# Side-chain choices in an antibody Fv against a PqqD family protein

The target was a PqqD family protein from Sphingomonadales.

Target sequence: MTGILNKCPDRFVETEIDDEIVVMDLESGNFFSLKDTALDIWRLVDGTRSPADIAAELANDYDVAESELADDVAAFLDEALTAGLLEAR

Starting Fv: VH: EVQLVQSGAEVKKPGSSVKVSCKASGGTFSNYQISWVRQAPGQGLEWMGVIASISGYTNYAQKFQGRVTITADESTSTAYMELSSLRSEDTAVYYCARRVYDENGRISTYWGQGTLVTVSS VL: NFMLTQPHSVSESPGKTVTISCTRSSGSYGGSHVQWYQQRPGSAPTTVIYEDSKRPSGVPDRFSGSIDSSSNSASLTISGLKTEDEADYYCQSYNILSQFWVFGGGTKLTVL

Computed backbone of the complex, before any changes:
């Protein structure tokens, strides 16, 4: 996971509910909530960041070592890539 | 209010198949997921798989892959779980659980009453 | 995938407070919700907590749920215990995108 990540907007719709985003995958019909760290990761996928860039920015924002976040960030992004909600350039 | 009604208890021989139904009624949401969960006597809850109502998308626990088939009929609001090559270890109560968007925009879970499947020779 | 670990049993006297833990083996709860189900003998499970801390209509406010990120655990707290609270309690979470469900092993609550 080294490429710059983009969302695939034709694959989902999203709605803000309180402090979360509820996402519906338009291909599968699955729906889920993004909160806390997953939501922060999701919001940083904007076509300018690699997974490493996302982990580094969150580590800075949370004032923690990047190594504390890297596995969680990588796991979430890998799942989103596998589901087709994100793509790498 | 969402209600889930499952088909009645079944007694099956080893090697056969069982198909349990789960009919949903009530509620205001069209998009939902049905999970199937079983509970052997004296044991905990064990997830078997899920179907998304609109697409028919399925995902199965690895333990049941190849033996379980989950389907849905959207016109009757009914989901089905079929488990093949039955063994005595498959004796359990089988539950459907419906995950829906409720009227407040939150994701809620409702349970069926359970269907006892007994596998004996 | 991950596992959820619960104590096998807990007990407490009527009127007191009990807390049942649910610890995730890997990852954090920050990405997926935790549900709590109550199951009385011979009955189907019913939801007592959804979305970490929310109660369905009809569930008494003495039931509460919380997440502790530092210990990667969720808790169900039942205050003002009643004998009718004696049941098995299961925590459940899921992989956010695959919707693969994981249940804890269940906790038998005895009210003495």
């Amino acid at each position: 996971m080294t490429g710059i990540l983009n969302k695939c907007p034709d694959r989902f719709v999203e709605t803000e509910i309180d402090d979360e985003i509820v996402v519906m995958d338009l291909e599968s019909g699955n729906f889920f909530s993004l909160k806390d760290t997953a939501l922060d990761i999701w919001r940083l996928v904007d076509g300018t960041r690699s997974p490493a860039d996302i982990a580094a920015e969150l580590a800075n924002d949370y004032d923690v070592a990047e190594s504390e976040l890297a596995d969680d960030v990588a796991a979430f992004l890998d799942e989103a890539l596998t589901a087709g909600l994100l793509e790498a350039r | 209010e969402v209600q889930l009604v499952q088909s009645g208890a079944e007694v099956k021989k080893p090697g056969s198949s069982v198909k349990v139904s789960c009919k949903a009624s009530g509620g205001t949401f069209s998009n939902y997921q049905i999970s199937w969960v079983r509970q052997a006597p004296g044991q905990g809850l064990e997830w078997m798989g899920v179907i998304a109502s609109i697409s028919g998308y399925t995902n199965y626990a690895q333990k049941f892959q190849g033996r379980v088939t989950i389907t849905a009929d959207e016109s009757t609001s009914t989901a089905y779980m079929e488990l093949s090559s039955l063994r005595s270890e498959d004796t359990a109560v089988y539950y459907c659980a419906r995950r829906v968007y409720d009227e407040n925009g939150r994701i809620s879970t409702y349970w069926g009453q359970g269907t006892l499947v007994t596998v004996s020779s | 995938n991950f596992m959820l670990t619960q104590p096998h049993s807990v007990s407490e006297s009527p009127g007191k407070t009990v807390t049942i833990s649910c610890t995730r083996s890997s990852g954090s709860y920050g990405g997926s919700h935790v549900q709590w189900y109550q199951q009385r003998p011979g009955s189907a499970p019913t939801t007592v907590i959804y979305e970490d801390s929310k109660r369905p209509s009809g569930v008494p406010d003495r039931f509460s749920g919380s997440i502790d990120s530092s210990s990667n655990s969720a808790s169900l707290t039942i205050s003002g215990l009643k004998t009718e609270d004696e049941a098995d309690y299961y925590c459940q979470s899921y992989n956010i995108l695959s919707q693969f469900w994981v249940f804890g092993g269940g906790t038998k609550l005895t009210v003495l």

All structures and effects on binding described here were predicted by computation, not measured.

## Around target Phe31 and Lys35

The first mutant was H:Arg99→Phe (H: and L: mark the binder's heavy and light chains, each numbered sequentially; target residues have no prefix). This CDR-H3 arginine lay against target Phe31. The edit was predicted to be strongly deleterious, and the starting Fv remained the working design. No reliable complex emerged, so the cause was unclear, but an aromatic neighbour was evidently not reason enough to supply another ring.

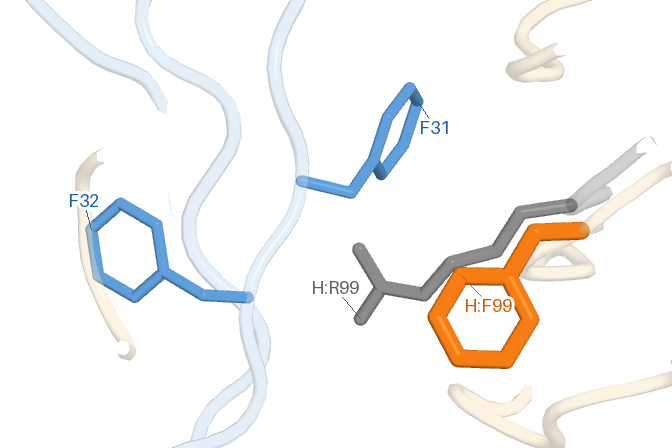
H:Arg99→Phe beside target Phe31 and Phe32, with the old side chain gray, the new one orange and target residues blue. Dashes in these pictures mark polar contacts in a single prediction; the description keeps to bonds found in a majority of the models.

L:Asp52→Ile replaced a CDR-L2 residue that formed a salt bridge with Lys35. This mutant ranked far worse and could not be placed on the target with confidence. Isoleucine carries no charge, and probably left the lysine without a partner.

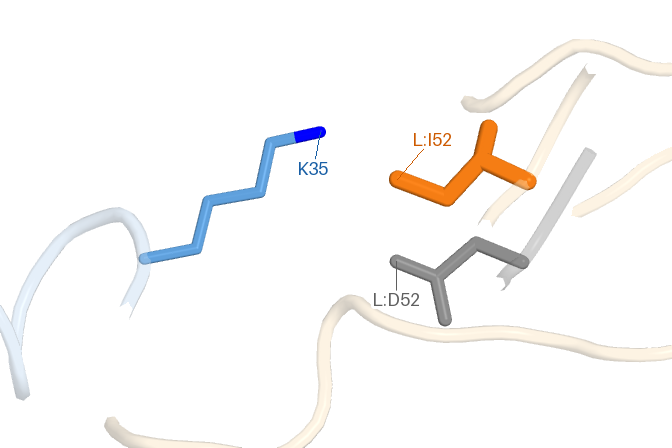
L:Asp52→Ile beside target Lys35.

In CDR-L1, L:Ser32→Asp changed a serine that only grazed the same lysine. It ranked worse. The model gave no dependable binding arrangement, leaving unexplained why another acid near Lys35 was unwelcome.

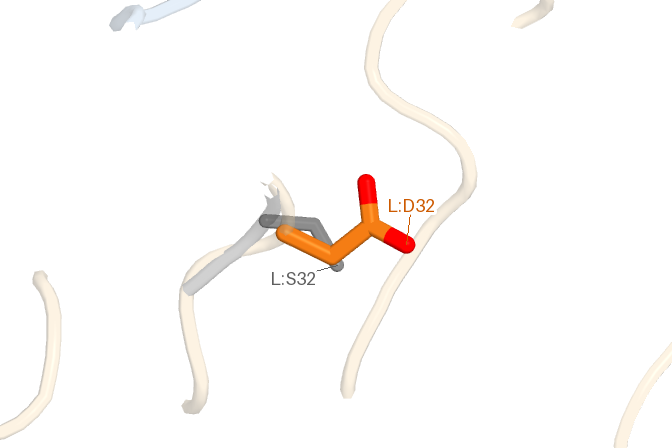
L:Ser32→Asp, with no target residue near enough to draw.

H:Tyr101→Leu exchanged a CDR-H3 ring that rested on Val22 for a branched aliphatic group. The edit was predicted to be beneficial and entered the working design. Leucine touched both Val22 and Phe31, while L:Leu97 gained a backbone hydrogen bond to Asn30. A side chain without tyrosine's hydroxyl may have fitted this nonpolar strand surface better.

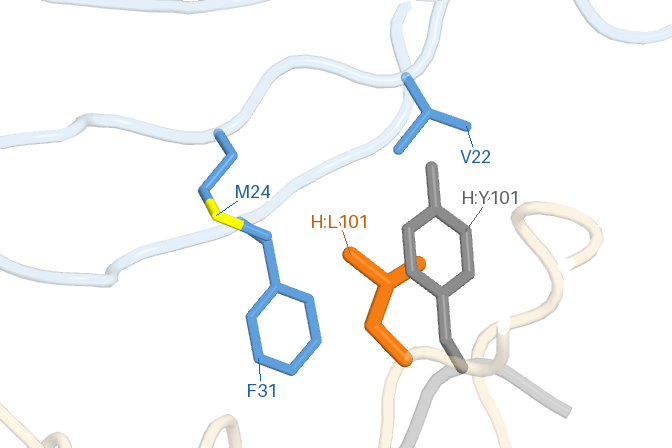
H:Tyr101→Leu among target Val22, Met24 and Phe31.

L:Lys54→Asn altered a CDR-L2 position with no persistent target contact. Its predicted effect was neutral, and it was not kept. Asparagine also stayed clear of the target. The backbone bond from L:Leu97 to Asn30 disappeared, suggesting that this bond mattered little.

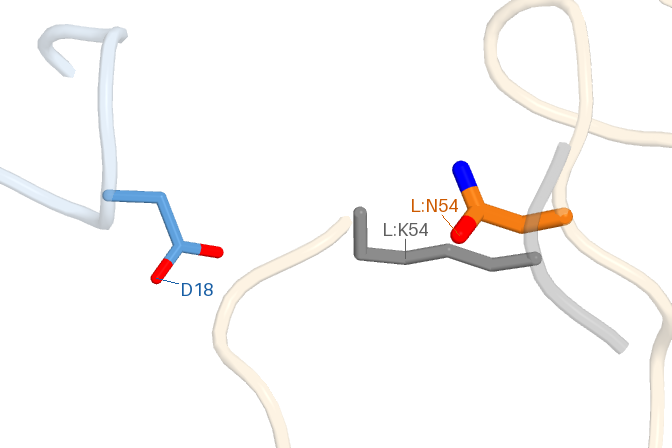
L:Lys54→Asn near target Asp18.

## The target's strands and the helix beside them

L:Leu97→Arg put a charge in CDR-L3, where leucine contacted Phe32, Glu79 and Ala80 in addition to its backbone bond to Asn30. The mutant ranked far worse than the working design. No trustworthy complex was obtained, but the site probably needed nonpolar packing more than a countercharge for Glu79.

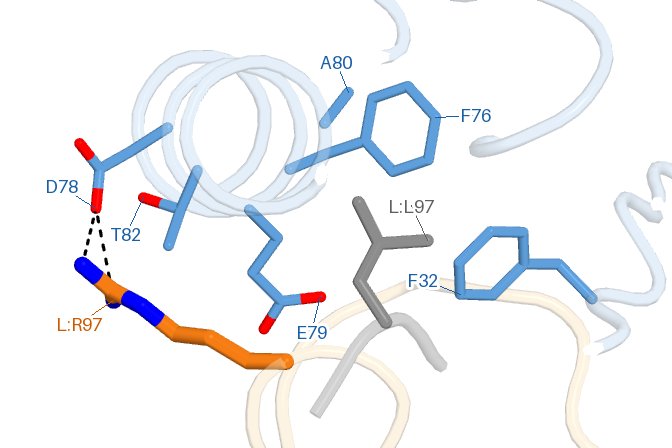
L:Leu97→Arg with target Phe32, Phe76, Glu79 and Ala80 among its neighbours.

H:Ala52→Gly removed a CDR-H2 methyl group that just brushed Ser28. The prediction was neutral, so alanine stayed. Glycine made no lasting contact. Elsewhere, H:Arg99 gained a hydrogen bond to the Phe31 backbone and L:Lys54 a salt bridge to Asp18, without net benefit. The methyl group appeared dispensable.

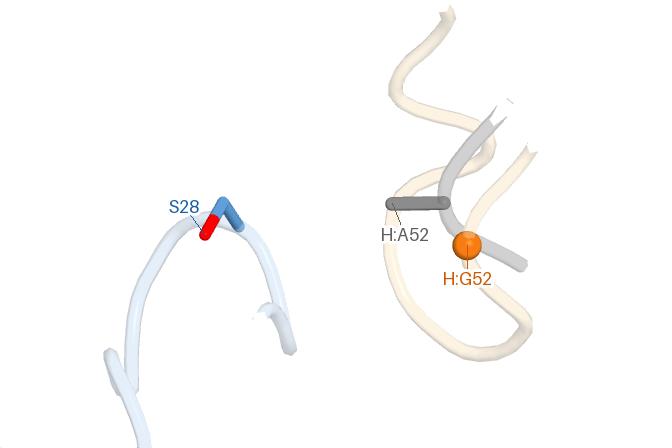
H:Ala52→Gly beside target Ser28.

L:His33→Tyr enlarged a CDR-L1 ring that hydrogen-bonded to Glu20 and lay against both Glu20 and Lys35. It ranked about level with the working design and was set aside. Tyrosine reproduced those contacts, so either polar ring seemed adequate. H:Gln33 gained a bond to the Phe31 backbone, while H:Ile107 lost contact with Phe32.

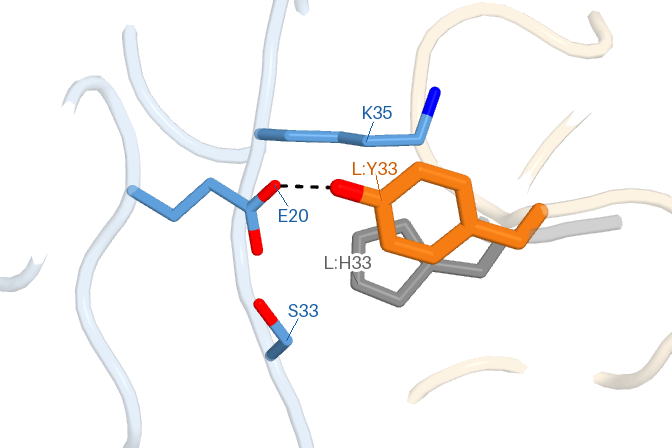
L:His33→Tyr with target Glu20, Ser33 and Lys35.

In CDR-H1, H:Gln33→Glu charged a side chain that hydrogen-bonded to Asn30 and touched Phe31. The edit was predicted to be neutral and was not carried forward. Glutamate still touched Phe31 but bonded to its backbone instead of to Asn30. Gains elsewhere, including H:Arg106 against Ile17, may have balanced losses such as H:Leu101 against Val22.

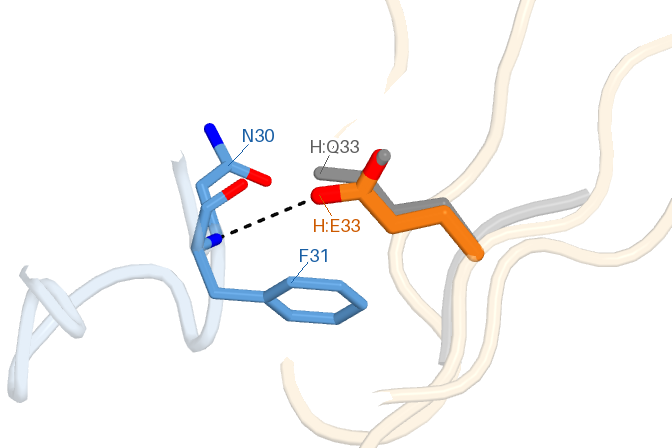
H:Gln33→Glu beside target Asn30 and Phe31.

L:Leu97→Lys placed a flexible amine where leucine met Phe32, Glu79 and Ala80. This mutant ranked worse. Lysine lay against Thr82 and Ala83 instead, and the Fv shifted, with L:His33 trading its Glu20 hydrogen bond for one to the Ser33 backbone. As with arginine, a charged tip seemed poorly suited to the surface that leucine had covered.

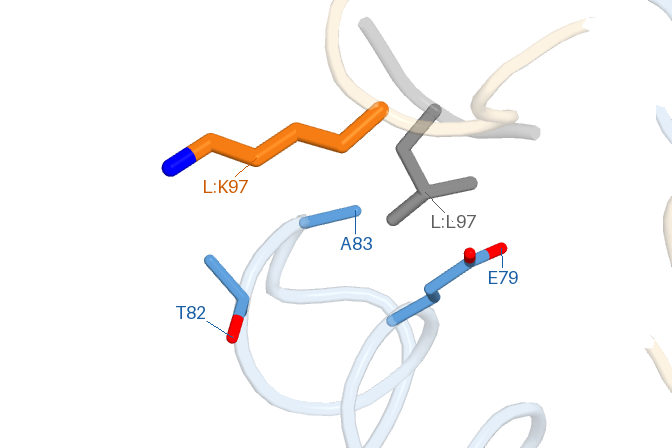
L:Leu97→Lys near target Glu79, Thr82 and Ala83, with the old binder superimposed on the new pose.

L:Lys54→His introduced a ring in place of the lysine that had no steady partner. The ranking hardly moved, and lysine was retained. Histidine found no partner either, although L:Leu97 gained contact with Phe76 and H:Leu101 lost Val22. Like asparagine, it suggested a tolerant position at the rim.

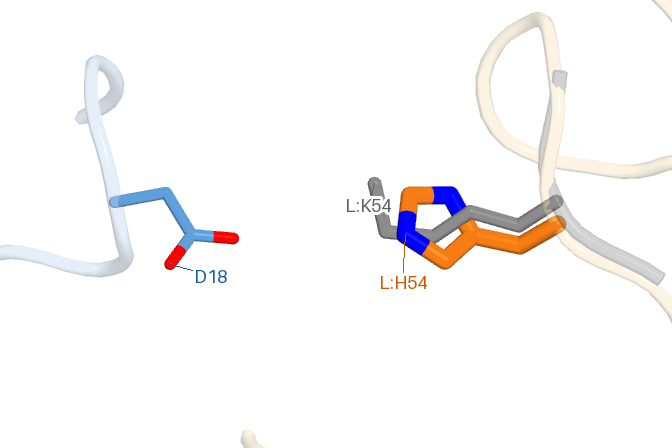
L:Lys54→His near target Asp18.

## Around target Asp72 and Val22

L:Ser28→Lys lengthened a CDR-L1 residue that scarcely reached Asp72. The edit was predicted to be strongly beneficial and joined H:Leu101 in the working design. Lysine formed a salt bridge with Glu68 and a backbone hydrogen bond to Asp72. Its neighbour L:Tyr29 also gained packing against Thr37 and Tyr62 and a hydrogen bond to Glu68. The positive charge plausibly drew the loop onto this acidic helical surface, spreading the benefit beyond one residue.

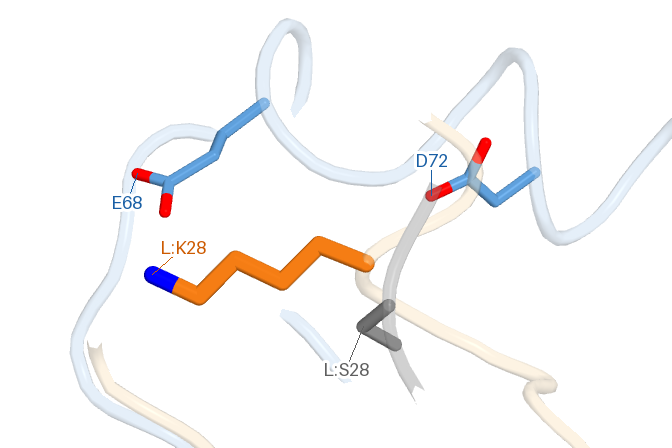
L:Ser28→Lys with target Glu68 and Asp72.

H:Leu101→Trp put a much larger side chain where leucine contacted Val22 and Phe31. It was predicted to be neutral, and leucine stayed. Tryptophan kept both contacts and added Met24, while L:Ile96 lost Leu34. Bulk was therefore unlikely to have been the original tyrosine's drawback; reaching Phe31, as leucine and tryptophan both did, may have mattered more.

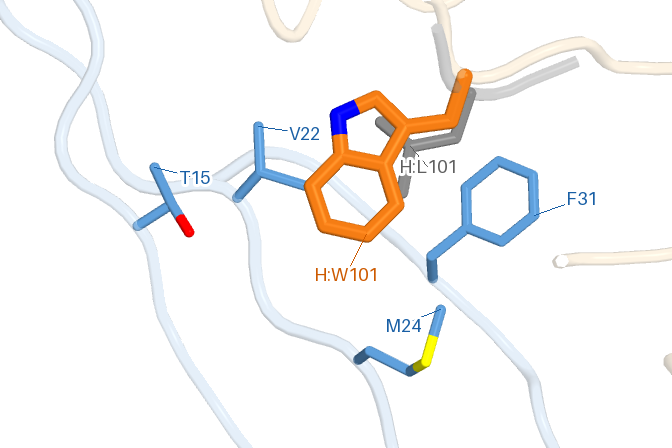
H:Leu101→Trp among target Thr15, Val22, Met24 and Phe31.

L:Tyr29→Lys replaced a ring that lay among Thr37, Tyr62, Glu68, Leu69 and Asp72 and hydrogen-bonded to Glu68. The mutant ranked far worse. Only the position's backbone bond to Asp72 survived, and L:Lys28 lost both its salt bridge and its backbone bond. The ring apparently seated the loop in a way that further positive charge could not.

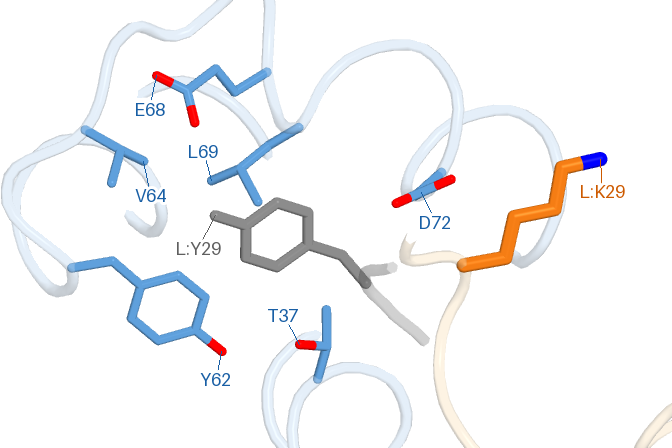
L:Tyr29→Lys with target Thr37, Tyr62, Val64, Glu68, Leu69 and Asp72.

## The light chain between target Phe76 and Lys35

L:Leu97→Phe brought an aromatic ring to the position that by now touched Phe32, Phe76, Glu79 and Ala80. This mutant ranked better and became the working design. Phenylalanine preserved those contacts and extended to Trp42 and Leu85, while L:Asp52 added packing against Lys35. The larger nonpolar group probably filled a hydrophobic pocket more completely, consistent with the poor showing of arginine and lysine there.

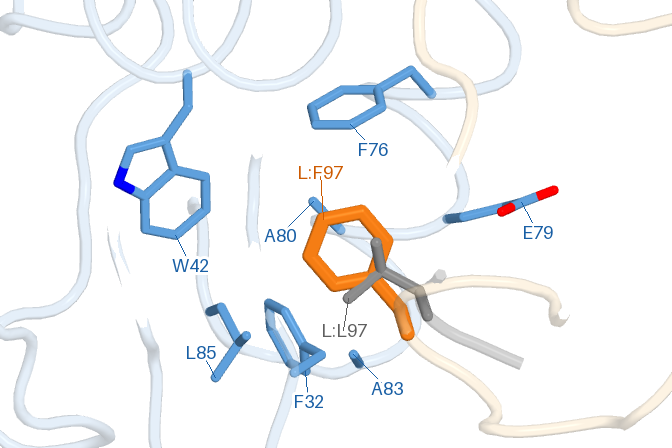
L:Leu97→Phe among target Phe32, Trp42, Phe76, Glu79, Ala80, Ala83 and Leu85.

L:Gly31→Tyr added a large side chain where CDR-L1 lightly skimmed Lys35, Thr37 and Ala38. The predicted effect was deleterious. Tyrosine made only glancing contact with Lys35, and L:Phe97 lost Trp42, although L:Asn95 gained a hydrogen bond to Glu79. The extra bulk may have disturbed the light chain's fit while contributing little itself.

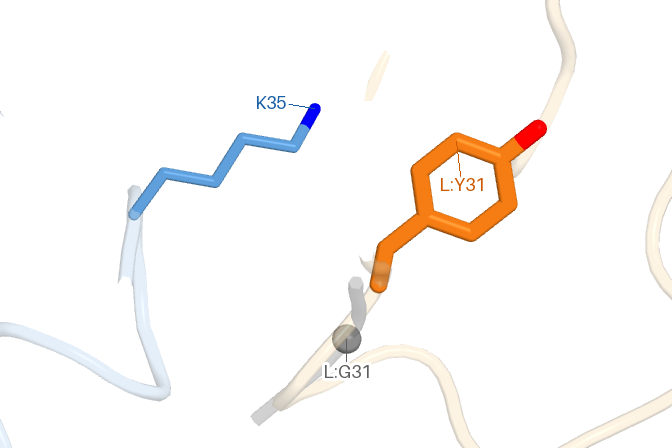
L:Gly31→Tyr beside target Lys35.

L:Asp52→Tyr exchanged the acid that both leaned on Lys35 and paired with its charge. It ranked far worse. Tyrosine still touched the lysine but formed no salt bridge. Despite some new contacts elsewhere, H:Tyr57 lost Ser28 and Asn30, and H:Leu101 lost Val22. Together with the isoleucine mutant, this implied that packing could not replace the negative charge.

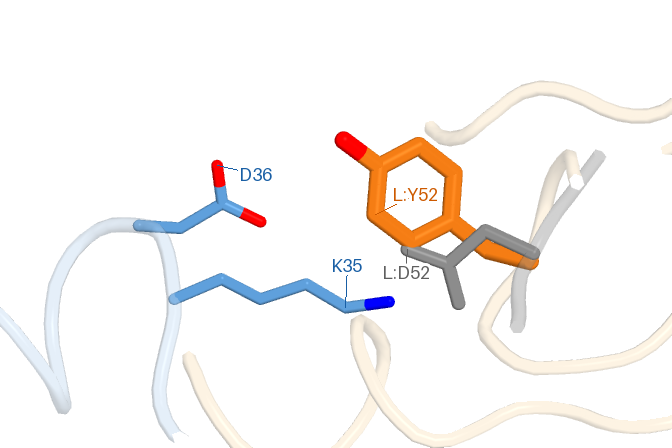
L:Asp52→Tyr with target Lys35 and Asp36.

L:Gly30→Leu changed a residue whose backbone hydrogen-bonded to Thr37. The edit was predicted to be deleterious. Leucine reached Asp72 and Phe76, but the Thr37 bond vanished and L:Phe97 again lost Trp42. Glycine probably allowed a close approach or backbone shape worth more than the added nonpolar contact.

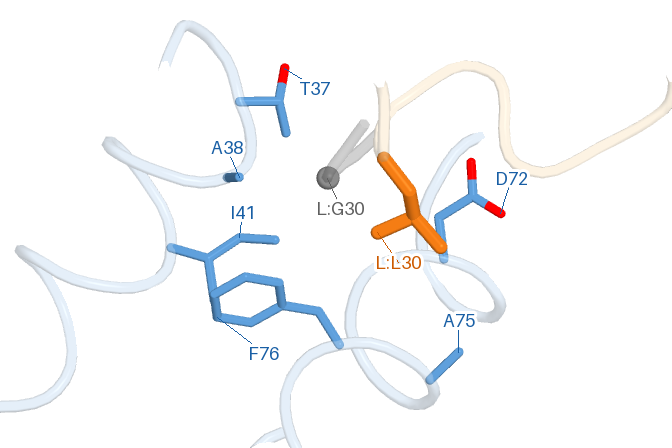
L:Gly30→Leu among target Thr37, Ala38, Ile41, Asp72, Ala75 and Phe76.

## The interface as a whole

The best design of the series carried H:Tyr101→Leu + L:Ser28→Lys + L:Leu97→Phe. It ranked far better than the starting Fv, and its interface was modelled with confidence.

Final Fv: VH: EVQLVQSGAEVKKPGSSVKVSCKASGGTFSNYQISWVRQAPGQGLEWMGVIASISGYTNYAQKFQGRVTITADESTSTAYMELSSLRSEDTAVYYCARRVLDENGRISTYWGQGTLVTVSS VL: NFMLTQPHSVSESPGKTVTISCTRSSGKYGGSHVQWYQQRPGSAPTTVIYEDSKRPSGVPDRFSGSIDSSSNSASLTISGLKTEDEADYYCQSYNIFSQFWVFGGGTKLTVL

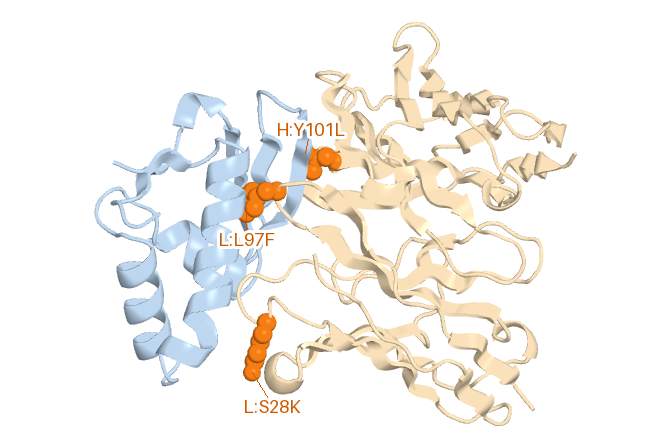
The final complex, with the target pale blue, the binder pale orange and the side chains that differ from the start as orange spheres.

The predictions favored hydrophobic side chains at two sites. Phenylalanine did best at L:97, in the pocket lined by target Phe32, Trp42, Phe76 and Leu85. Leucine or tryptophan suited H:101, over Val22 and Phe31. Beside it, H:99 favored arginine, which in the final model both lay against Phe31 and bonded to its backbone.

Charge was favored at particular positions: aspartate at L:52, opposite Lys35, and lysine at L:28, near Glu68 and Asp72. The final model kept that lysine's backbone bond to Asp72 but not its salt bridge, so the seating of CDR-L1 may have counted for more than the ion pair. That loop did best with tyrosine at L:29 and glycines at L:30 and L:31. Positions H:33, H:52, L:33 and L:54 tolerated the replacements tried.

The predictions argued against positive charge at L:97 or L:29, aspartate at L:32, bulk in place of those glycines, phenylalanine at H:99, and loss of the acid at L:52.